Target, transcription elongation factor GreAB from Opitutaceae: MNDTATNSLPRLRLTTADHDRLRLLVDTAIQSQPRLRETLAPLQAELKRAEVLAPADIPSNVVIMGATVQIEDKESGELDTYTLVYPEQADGAEGRLSILAPIGMAIIGFAEGDSFIWRTPGGTRQLYISKVIQPPVS

Starting minibinder: SEESEEGKTPFEREIIKKLKEIQFDMVDFLYAYAKSPKDFVRIFELEEAVYKSESPLVLLILLIKLIELRREIMSNQ

Backbone model:
């Protein structure tokens, strides 16, 4: 079965722990916050087809949970740095970006050097991921 | 807690519902005009706070914050 938004793209690569936690989080969020349903549907689909790997097998340049990511907005030229976190850890003032925020779910699974079109209610944005630093592995 | 919490009247619940509807409409407006990922992060944080609140006073404070953010975003148009 092909996912409409990502039908020929590489699968997300996640640890078992992140995969399980993200699936539960997204399913719960869609149920408890109907406003998020449309924006989370693509992530929900990607999680169903995700490749579950040991931490050592995930490429070091991939945006995973806990990664610190530098993003360039090609329209404005602005560079911003975020750490991708679960919602309970979110704090925009400290640069901790919730996976449930529109930009958070847009970047997971991409890699350093990737450019992509981010679709928003007001149009599209071209974003570039200039740096990825993954969290320390245990 | 449950829907039958004794601290709120049906009138208070309706006011909360109406305030949230207004504030979510403003959130949608802000998403349509936001330019940078930083703005989207700020909008999402306020959206989550509005969703979680059950206090008319807190919702009024959040409305003020939404209006201030709108001013910032629109000045950058």
């Amino acid at each position: 079965m092909n996912d409409t938004a990502t039908n020929s793209l590489p699968r997300l690569r996640l640890t078992t722990a992140d995969h399980d936690r993200l699936r539960l989080l997204v399913d719960t969020a869609i149920q408890s916050q109907p406003r998020l349903r449309e924006t989370l549907a693509p992530l929900q689909a990607e999680l169903k087809r995700a490749e579950v790997l040991a931490p050592a097998d995930i490429p070091s340049n991939v945006v995973i949970m806990g990664a610190t990511v530098q993003i360039e907005d090609k329209e404005s030229g602005e560079l911003d740095t975020y750490t991708l976190v679960y919602p309970e850890q979110a704090d925009g003032a400290e640069g901790r970006l919730s996976i449930l925020a529109p930009i958070g779910m847009a970047i997971i699974g991409f890699a350093e050097g990737d450019s992509f079109i981010w679709r928003t209610p007001g149009g599209t944005r071209q974003l570039y991921i200039s740096k990825v630093i993954q969290p320390p592995v245990s | 807690s449950e829907e039958s919490e004794e601290g709120k009247t049906p009138f208070e619940r309706e006011i909360i519902k109406k305030l949230k509807e207004i504030q979510f409409d403003m959130v949608d407006f802000l998403y349509a005009y936001a330019k940078s990922p930083k703005d989207f992060v700020r909008i999402f944080e306020l959206e989550e706070a509005v969703y979680k609140s059950e206090s008319p006073l807190v919702l009024l404070i959040l409305l003020i914050k939404l209006i201030e953010l709108r001013r910032e975003i629109m000045s950058n148009q």

All structures and binding effects described here were predicted by computation, not measured in a laboratory.

## Variant 1: F24Y and E45D

Together, F24Y and E45D were predicted to boost binding. In the binder's first helix, Y24 lay against target R35 as phenylalanine had. In the second, D45 kept the hydrogen bond to the target's G92 backbone, and binder V41 gained contact with target L97. The shorter acid may have fitted better beside the target's negatively charged D91, though neither mutation was tested alone. This became the working design.

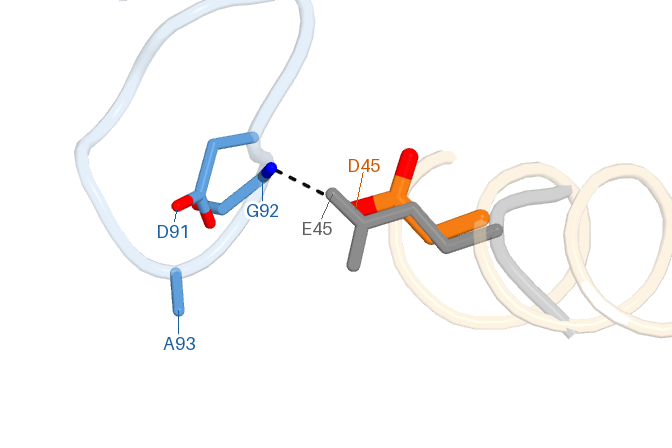
E45D near target D91, G92 and A93, with the old side chain gray, the new one orange and target residues blue. Here and below, any dashes link polar atoms that lie close in one sampled model; the text counts only contacts that most of the models share.

## Variant 2: F40Y and S55K

Predicted affinity was lower with F40Y and S55K, and both were dropped. In the second helix, Y40 retained phenylalanine's packing on target W118, T120 and P121 and added a hydrogen bond to T120. Binder loop position 55 made no lasting contact either way. The contacts did not explain the decline, although partly burying a hydroxyl can cost more than its hydrogen bond returns.

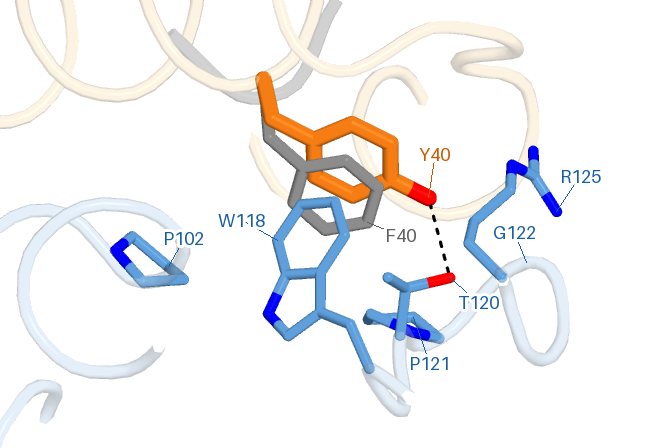
F40Y beside target W118, T120 and P121.

## Variant 3: K35R and F44H

The calculation disfavored K35R with F44H. The binder's new loop arginine kept the backbone hydrogen bond to target R125 and reached G122. In the second helix, H44 still met target L100, A101 and P102 but lost S98. Binder D28 also lost its salt bridge to target R35, and binder E48 its hydrogen bond to target Q33. Histidine, smaller and more polar than phenylalanine, may have suited this largely nonpolar patch less well. Neither mutation was kept.

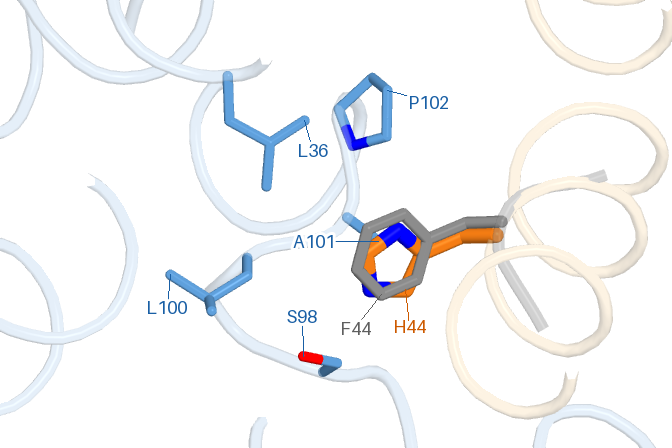
F44H beside target S98, L100, A101 and P102.

## Variant 4: Y24W and F40H

Combining Y24W with F40H was computed to be unfavorable, so the working design stood. W24 still rested on target R35, while H40 held W118 and T120 but lost P121. Binder F44, E48 and Y51 also lost interactions with target P102, Q33 and the S32 backbone, respectively. Such scattered losses suggested that the second helix had shifted, perhaps because histidine anchored it less well.

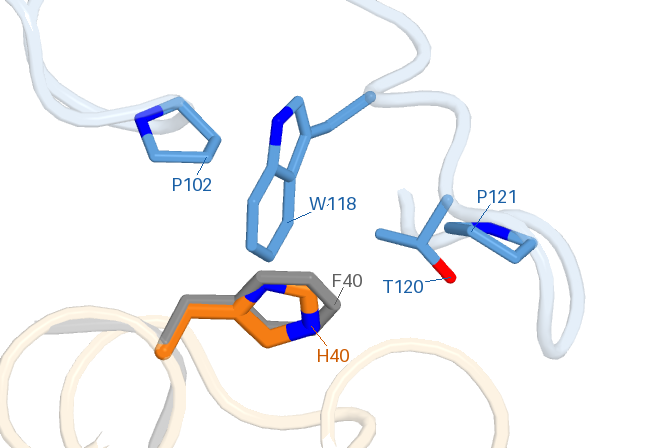
F40H near target W118, T120 and P121.

## Variant 5: Y31W and A32K

Y31W and A32K, neighbors in the first helix, were predicted to diminish binding and were discarded. Tyrosine had only grazed target P102, P121 and G122, whereas tryptophan packed against P102. K32 remained as marginal to P121 and G122 as alanine had been. These contacts offered no clear reason for the result.

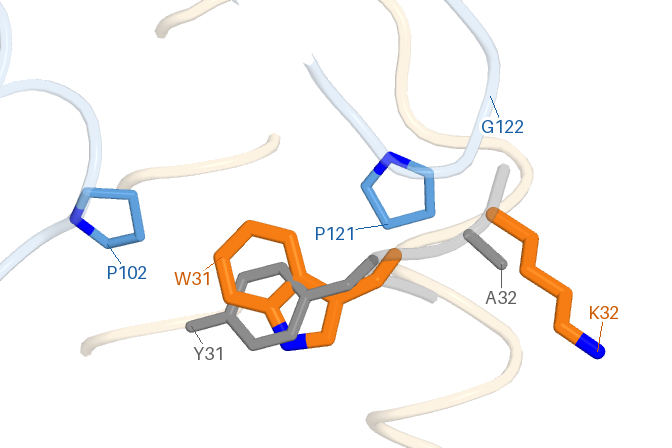
Y31W and A32K near target P102, P121 and G122.

## Variant 6: Y24D and D45Y

With Y24D and D45Y, predicted affinity was much lower. D24 made no lasting contact with target R35 despite its opposite charge, suggesting that a ring served better there. Y45 traded the G92 hydrogen bond for packing on target A90 and G92 and hydrogen bonds to the R96 and S98 backbone. The binder's D28 salt bridge and E48 hydrogen bond also disappeared. Both mutations were rejected.

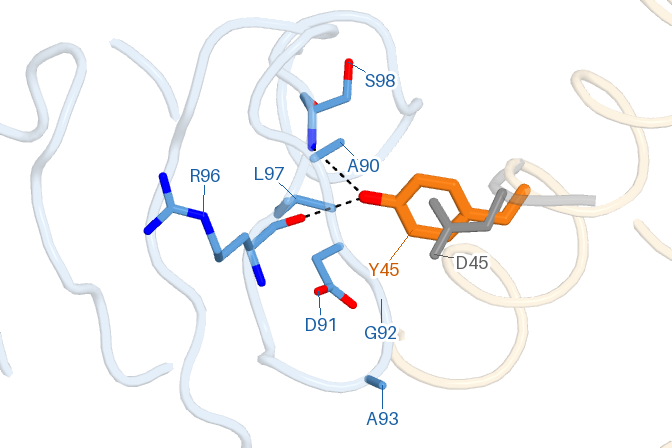
D45Y among target A90, G92, R96 and S98.

## Variant 7: K35R and D45I

The pairing of K35R and D45I was disfavored by the calculation and set aside. The arginine preserved the backbone hydrogen bond to target R125 but brought the positive charges close. I45, whose side chain cannot hydrogen bond, only brushed target G92. Binder K38 gained a salt bridge to target D80, while binder E48 lost its bond to Q33. Repulsion and the lost hydrogen bonds may have outweighed that gain.

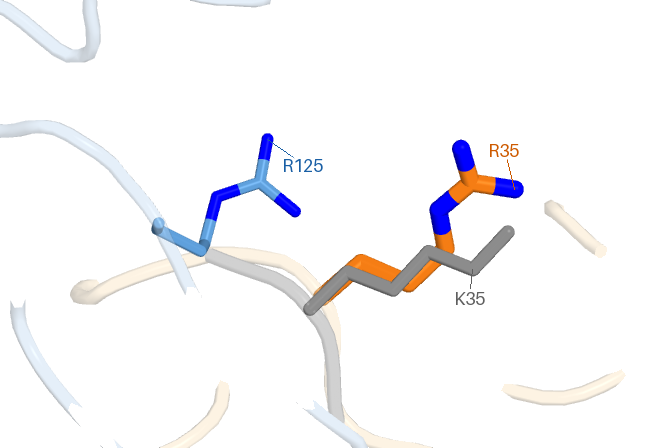
K35R beside target R125.

## Variant 8: A34V and E48M

A34V with E48M left predicted binding essentially unchanged. In the binder's loop, V34 came within glancing reach of target T120, and K35 gained packing on target R125. In the second helix, M48 exchanged the hydrogen bond to target Q33 for nonpolar contact with L36. Gains and losses may have balanced, and neither mutation was adopted.

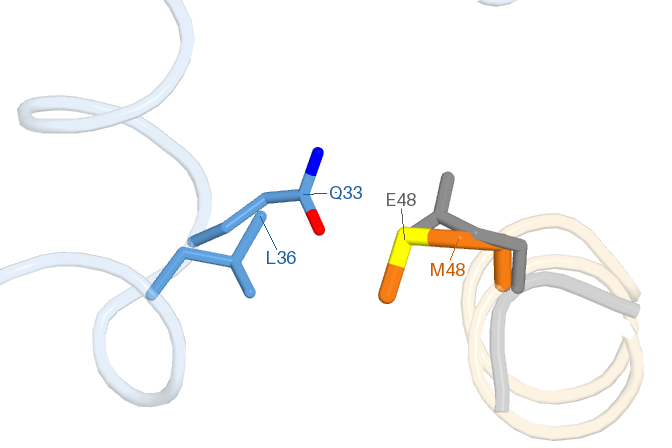
E48M near target Q33 and L36.

## Variant 9: P37M and K38H

P37M and K38H were predicted to diminish binding sharply. At the start of the second helix, P37 had nestled against target I103, W118 and L127, while K38 had skimmed D80 and Y82. The variant could not be placed reliably on the target, so its contacts and the cause remained unknown. The working design was retained.

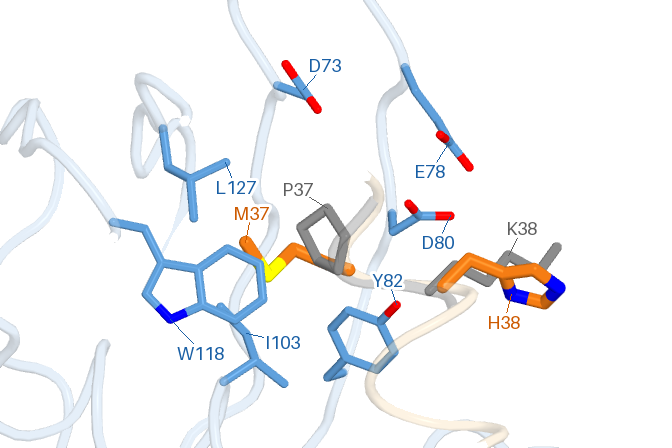
P37M and K38H laid onto the earlier design's pose, near target D80, Y82, I103, W118 and L127.

## Variant 10: S1N and E48Q

The calculation favored S1N with E48Q, and both entered the working design. The binder's first residue had no lasting target contact before or after. Q48 kept glutamate's hydrogen bond to target Q33. A neutral amide of the same length may have been cheaper to strip of water, although the contacts showed no gain and S1N could have contributed.

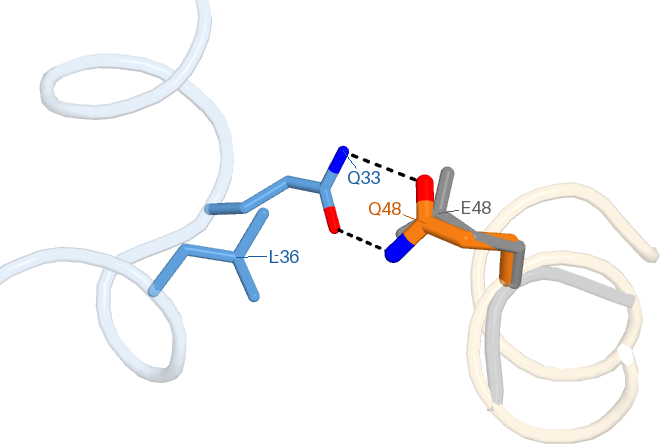
E48Q beside target Q33 and L36.

## Variant 11: Q48N and Y51H

Predicted affinity fell with Q48N and Y51H, and neither was carried forward. The shorter N48 lost its hydrogen bond to target Q33 and scarcely reached it. A turn farther along the helix, H51 packed on and hydrogen bonded to Q33 but gave up tyrosine's bond to the target's S32 backbone. Reach probably mattered at this end of the interface.

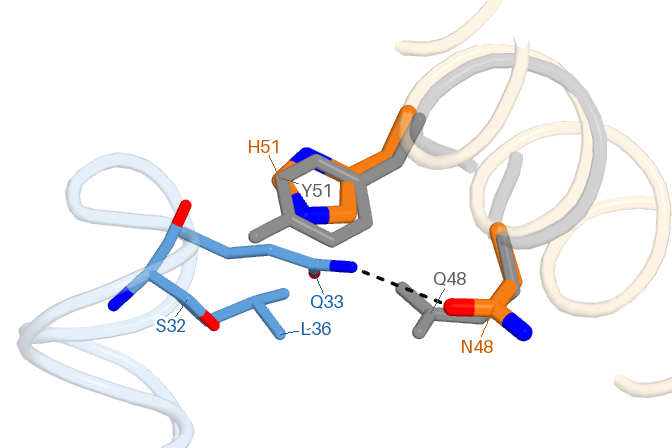
Y51H and Q48N near target S32, Q33 and L36.

## Variant 12: V27L and D45Y

V27L plus D45Y was computed to be strongly unfavorable and was dropped. In the first helix, L27 stayed at the fringe of target R35, like valine. D45 had hydrogen bonded to the target's G92 backbone, though it still sat near the like-charged D91. Y45 instead packed on A90 and G92 and bonded to the R96 and S98 backbone. Its recurrence in a poor variant suggested that the ring fitted badly despite those contacts.

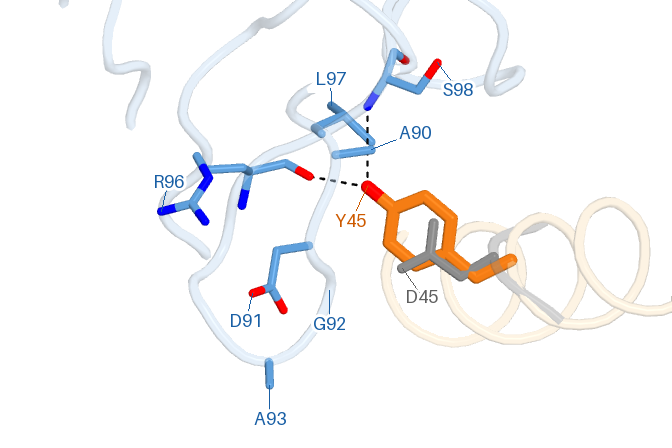
D45Y near target A90, D91, G92, R96 and S98.

## Variant 13: V41W and Y51R

Introducing V41W and Y51R gave a far lower predicted affinity and no trustworthy model of the complex. Binder V41 had sat against target Y82 and L97, while Y51 had engaged S32 and Q33. Tryptophan may have crowded the valine's site, and arginine may have replaced the ring poorly, but neither idea could be checked. Both mutations were abandoned.

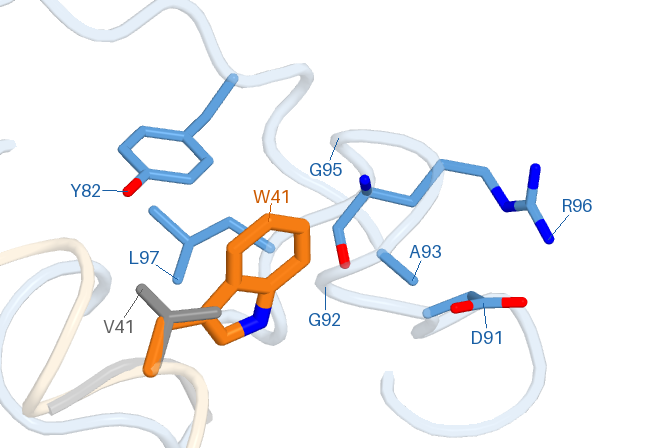
V41W laid onto the earlier design's pose, near target Y82, G92 and L97.

## Variant 14: K35T and P37I

K35T and P37I were together computed to be favorable and joined the working design. T35 kept the backbone hydrogen bond to target R125 without lysine's positive charge. I37 packed on target I71, D80 and L127, where proline had met I103, W118 and L127, and binder F40 lost contact with target P121. Less charge near R125 or a better nonpolar fit against the target's strands could have explained the gain.

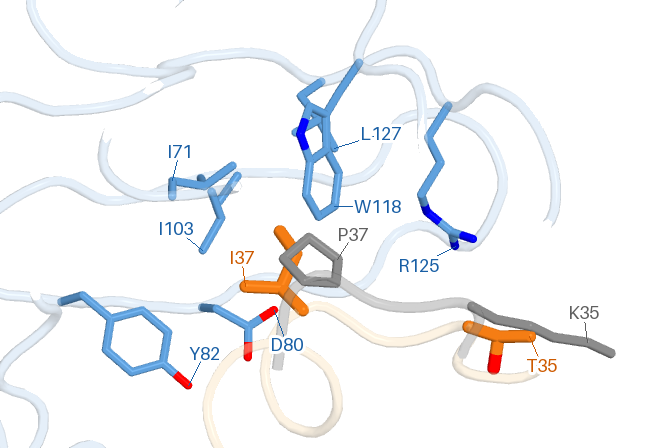
P37I and K35T near target I71, D80, R125 and L127.

## Variant 15: Y24F and V41A

The calculation was indifferent to Y24F with V41A, so the working design stayed. F24 packed on target R35, suggesting that tyrosine's hydroxyl was dispensable. A41 left target Y82 and L97 and touched G92. Binder I37 moved off target D80 and onto Y82, L97 and I103, perhaps compensating for the smaller alanine.

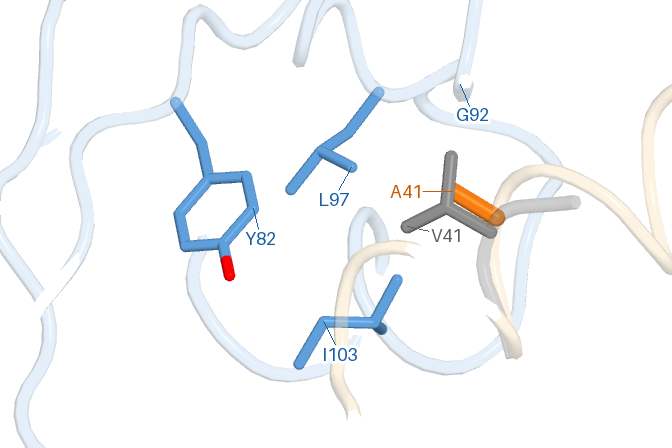
V41A near target Y82, G92, L97 and I103.

## Variant 16: D45Y and Y51E

D45Y with Y51E was predicted to diminish binding and was not kept. Y45 again replaced the G92 hydrogen bond with bonds to the target's R96 and S98 backbone, packing on A90, D91 and G92. E51 still touched target Q33 but lost the S32 backbone bond. Binder F44 lost target S98, and binder I37 moved from D80 to Y82, hinting that the bulky tyrosine had displaced the helix.

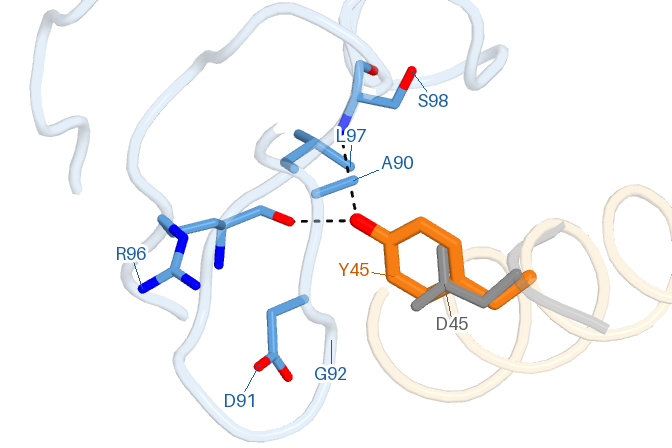
D45Y against target A90, D91, G92, R96 and S98.

## Variant 17: F44Y and D45F

The calculation disfavored F44Y with D45F, and both were discarded. Y44 kept its packing and added a hydrogen bond to target S98. F45 lay on target A90, D91 and G92 without aspartate's hydrogen bond. Binder Y31 gained target P102, while binder I37 traded L127 for Y82. As with tyrosine and isoleucine at position 45, losing the G92 bond may have contributed.

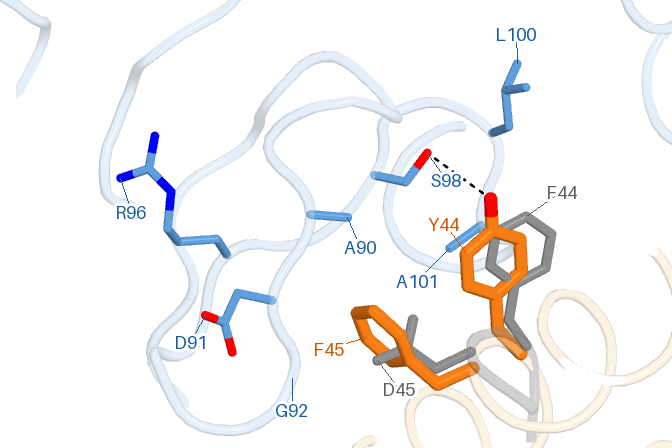
F44Y and D45F near target A90, D91, G92, S98, L100 and A101.

## The resulting design and the target's preferences

The best design was variant 14, carrying S1N, F24Y, K35T, P37I, E45D and E48Q. Its predicted affinity was far higher than the starting design's, and its interface was modelled with confidence.

Final sequence: NEESEEGKTPFEREIIKKLKEIQYDMVDFLYAYATSIKDFVRIFDLEQAVYKSESPLVLLILLIKLIELRREIMSNQ

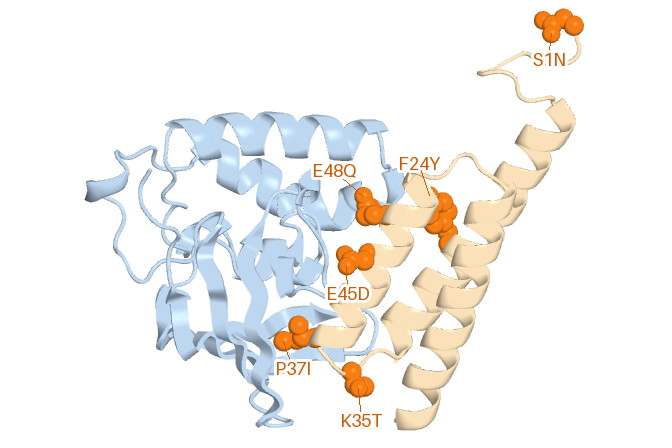
The final complex, with the target pale blue, the binder pale orange and side chains that differ from the start as orange spheres.

Because mutations came in pairs, preferences at single positions remained inferences. The predictions favored a nonpolar core along the binder's second helix: I37 against target I71 and L127, F40 against W118 and T120, a small residue at 41 near Y82 and L97, and F44 against target residues S98 and L100 to P102.

Around that core, they favored tyrosine or phenylalanine at binder position 24 against target R35, which also formed salt bridges with binder D28 and E47. Binder Y31 was retained beside target P121, and neutral T35 bonded through the backbone to target R125. Binder D45 suited the target's G92 backbone despite nearby D91, while Q48 and Y51 had the reach to hydrogen bond with target Q33 and S32.

The predictions argued against histidine or tyrosine at binder positions 40 and 44, arginine at 35, aspartate at 24, tryptophan at 41, aromatic or nonpolar residues at 45, and replacing Y51. Added bulk or new hydrogen bonds were no guarantee of higher predicted affinity, and the favored variants made modest substitutions that preserved the existing hydrogen bonds.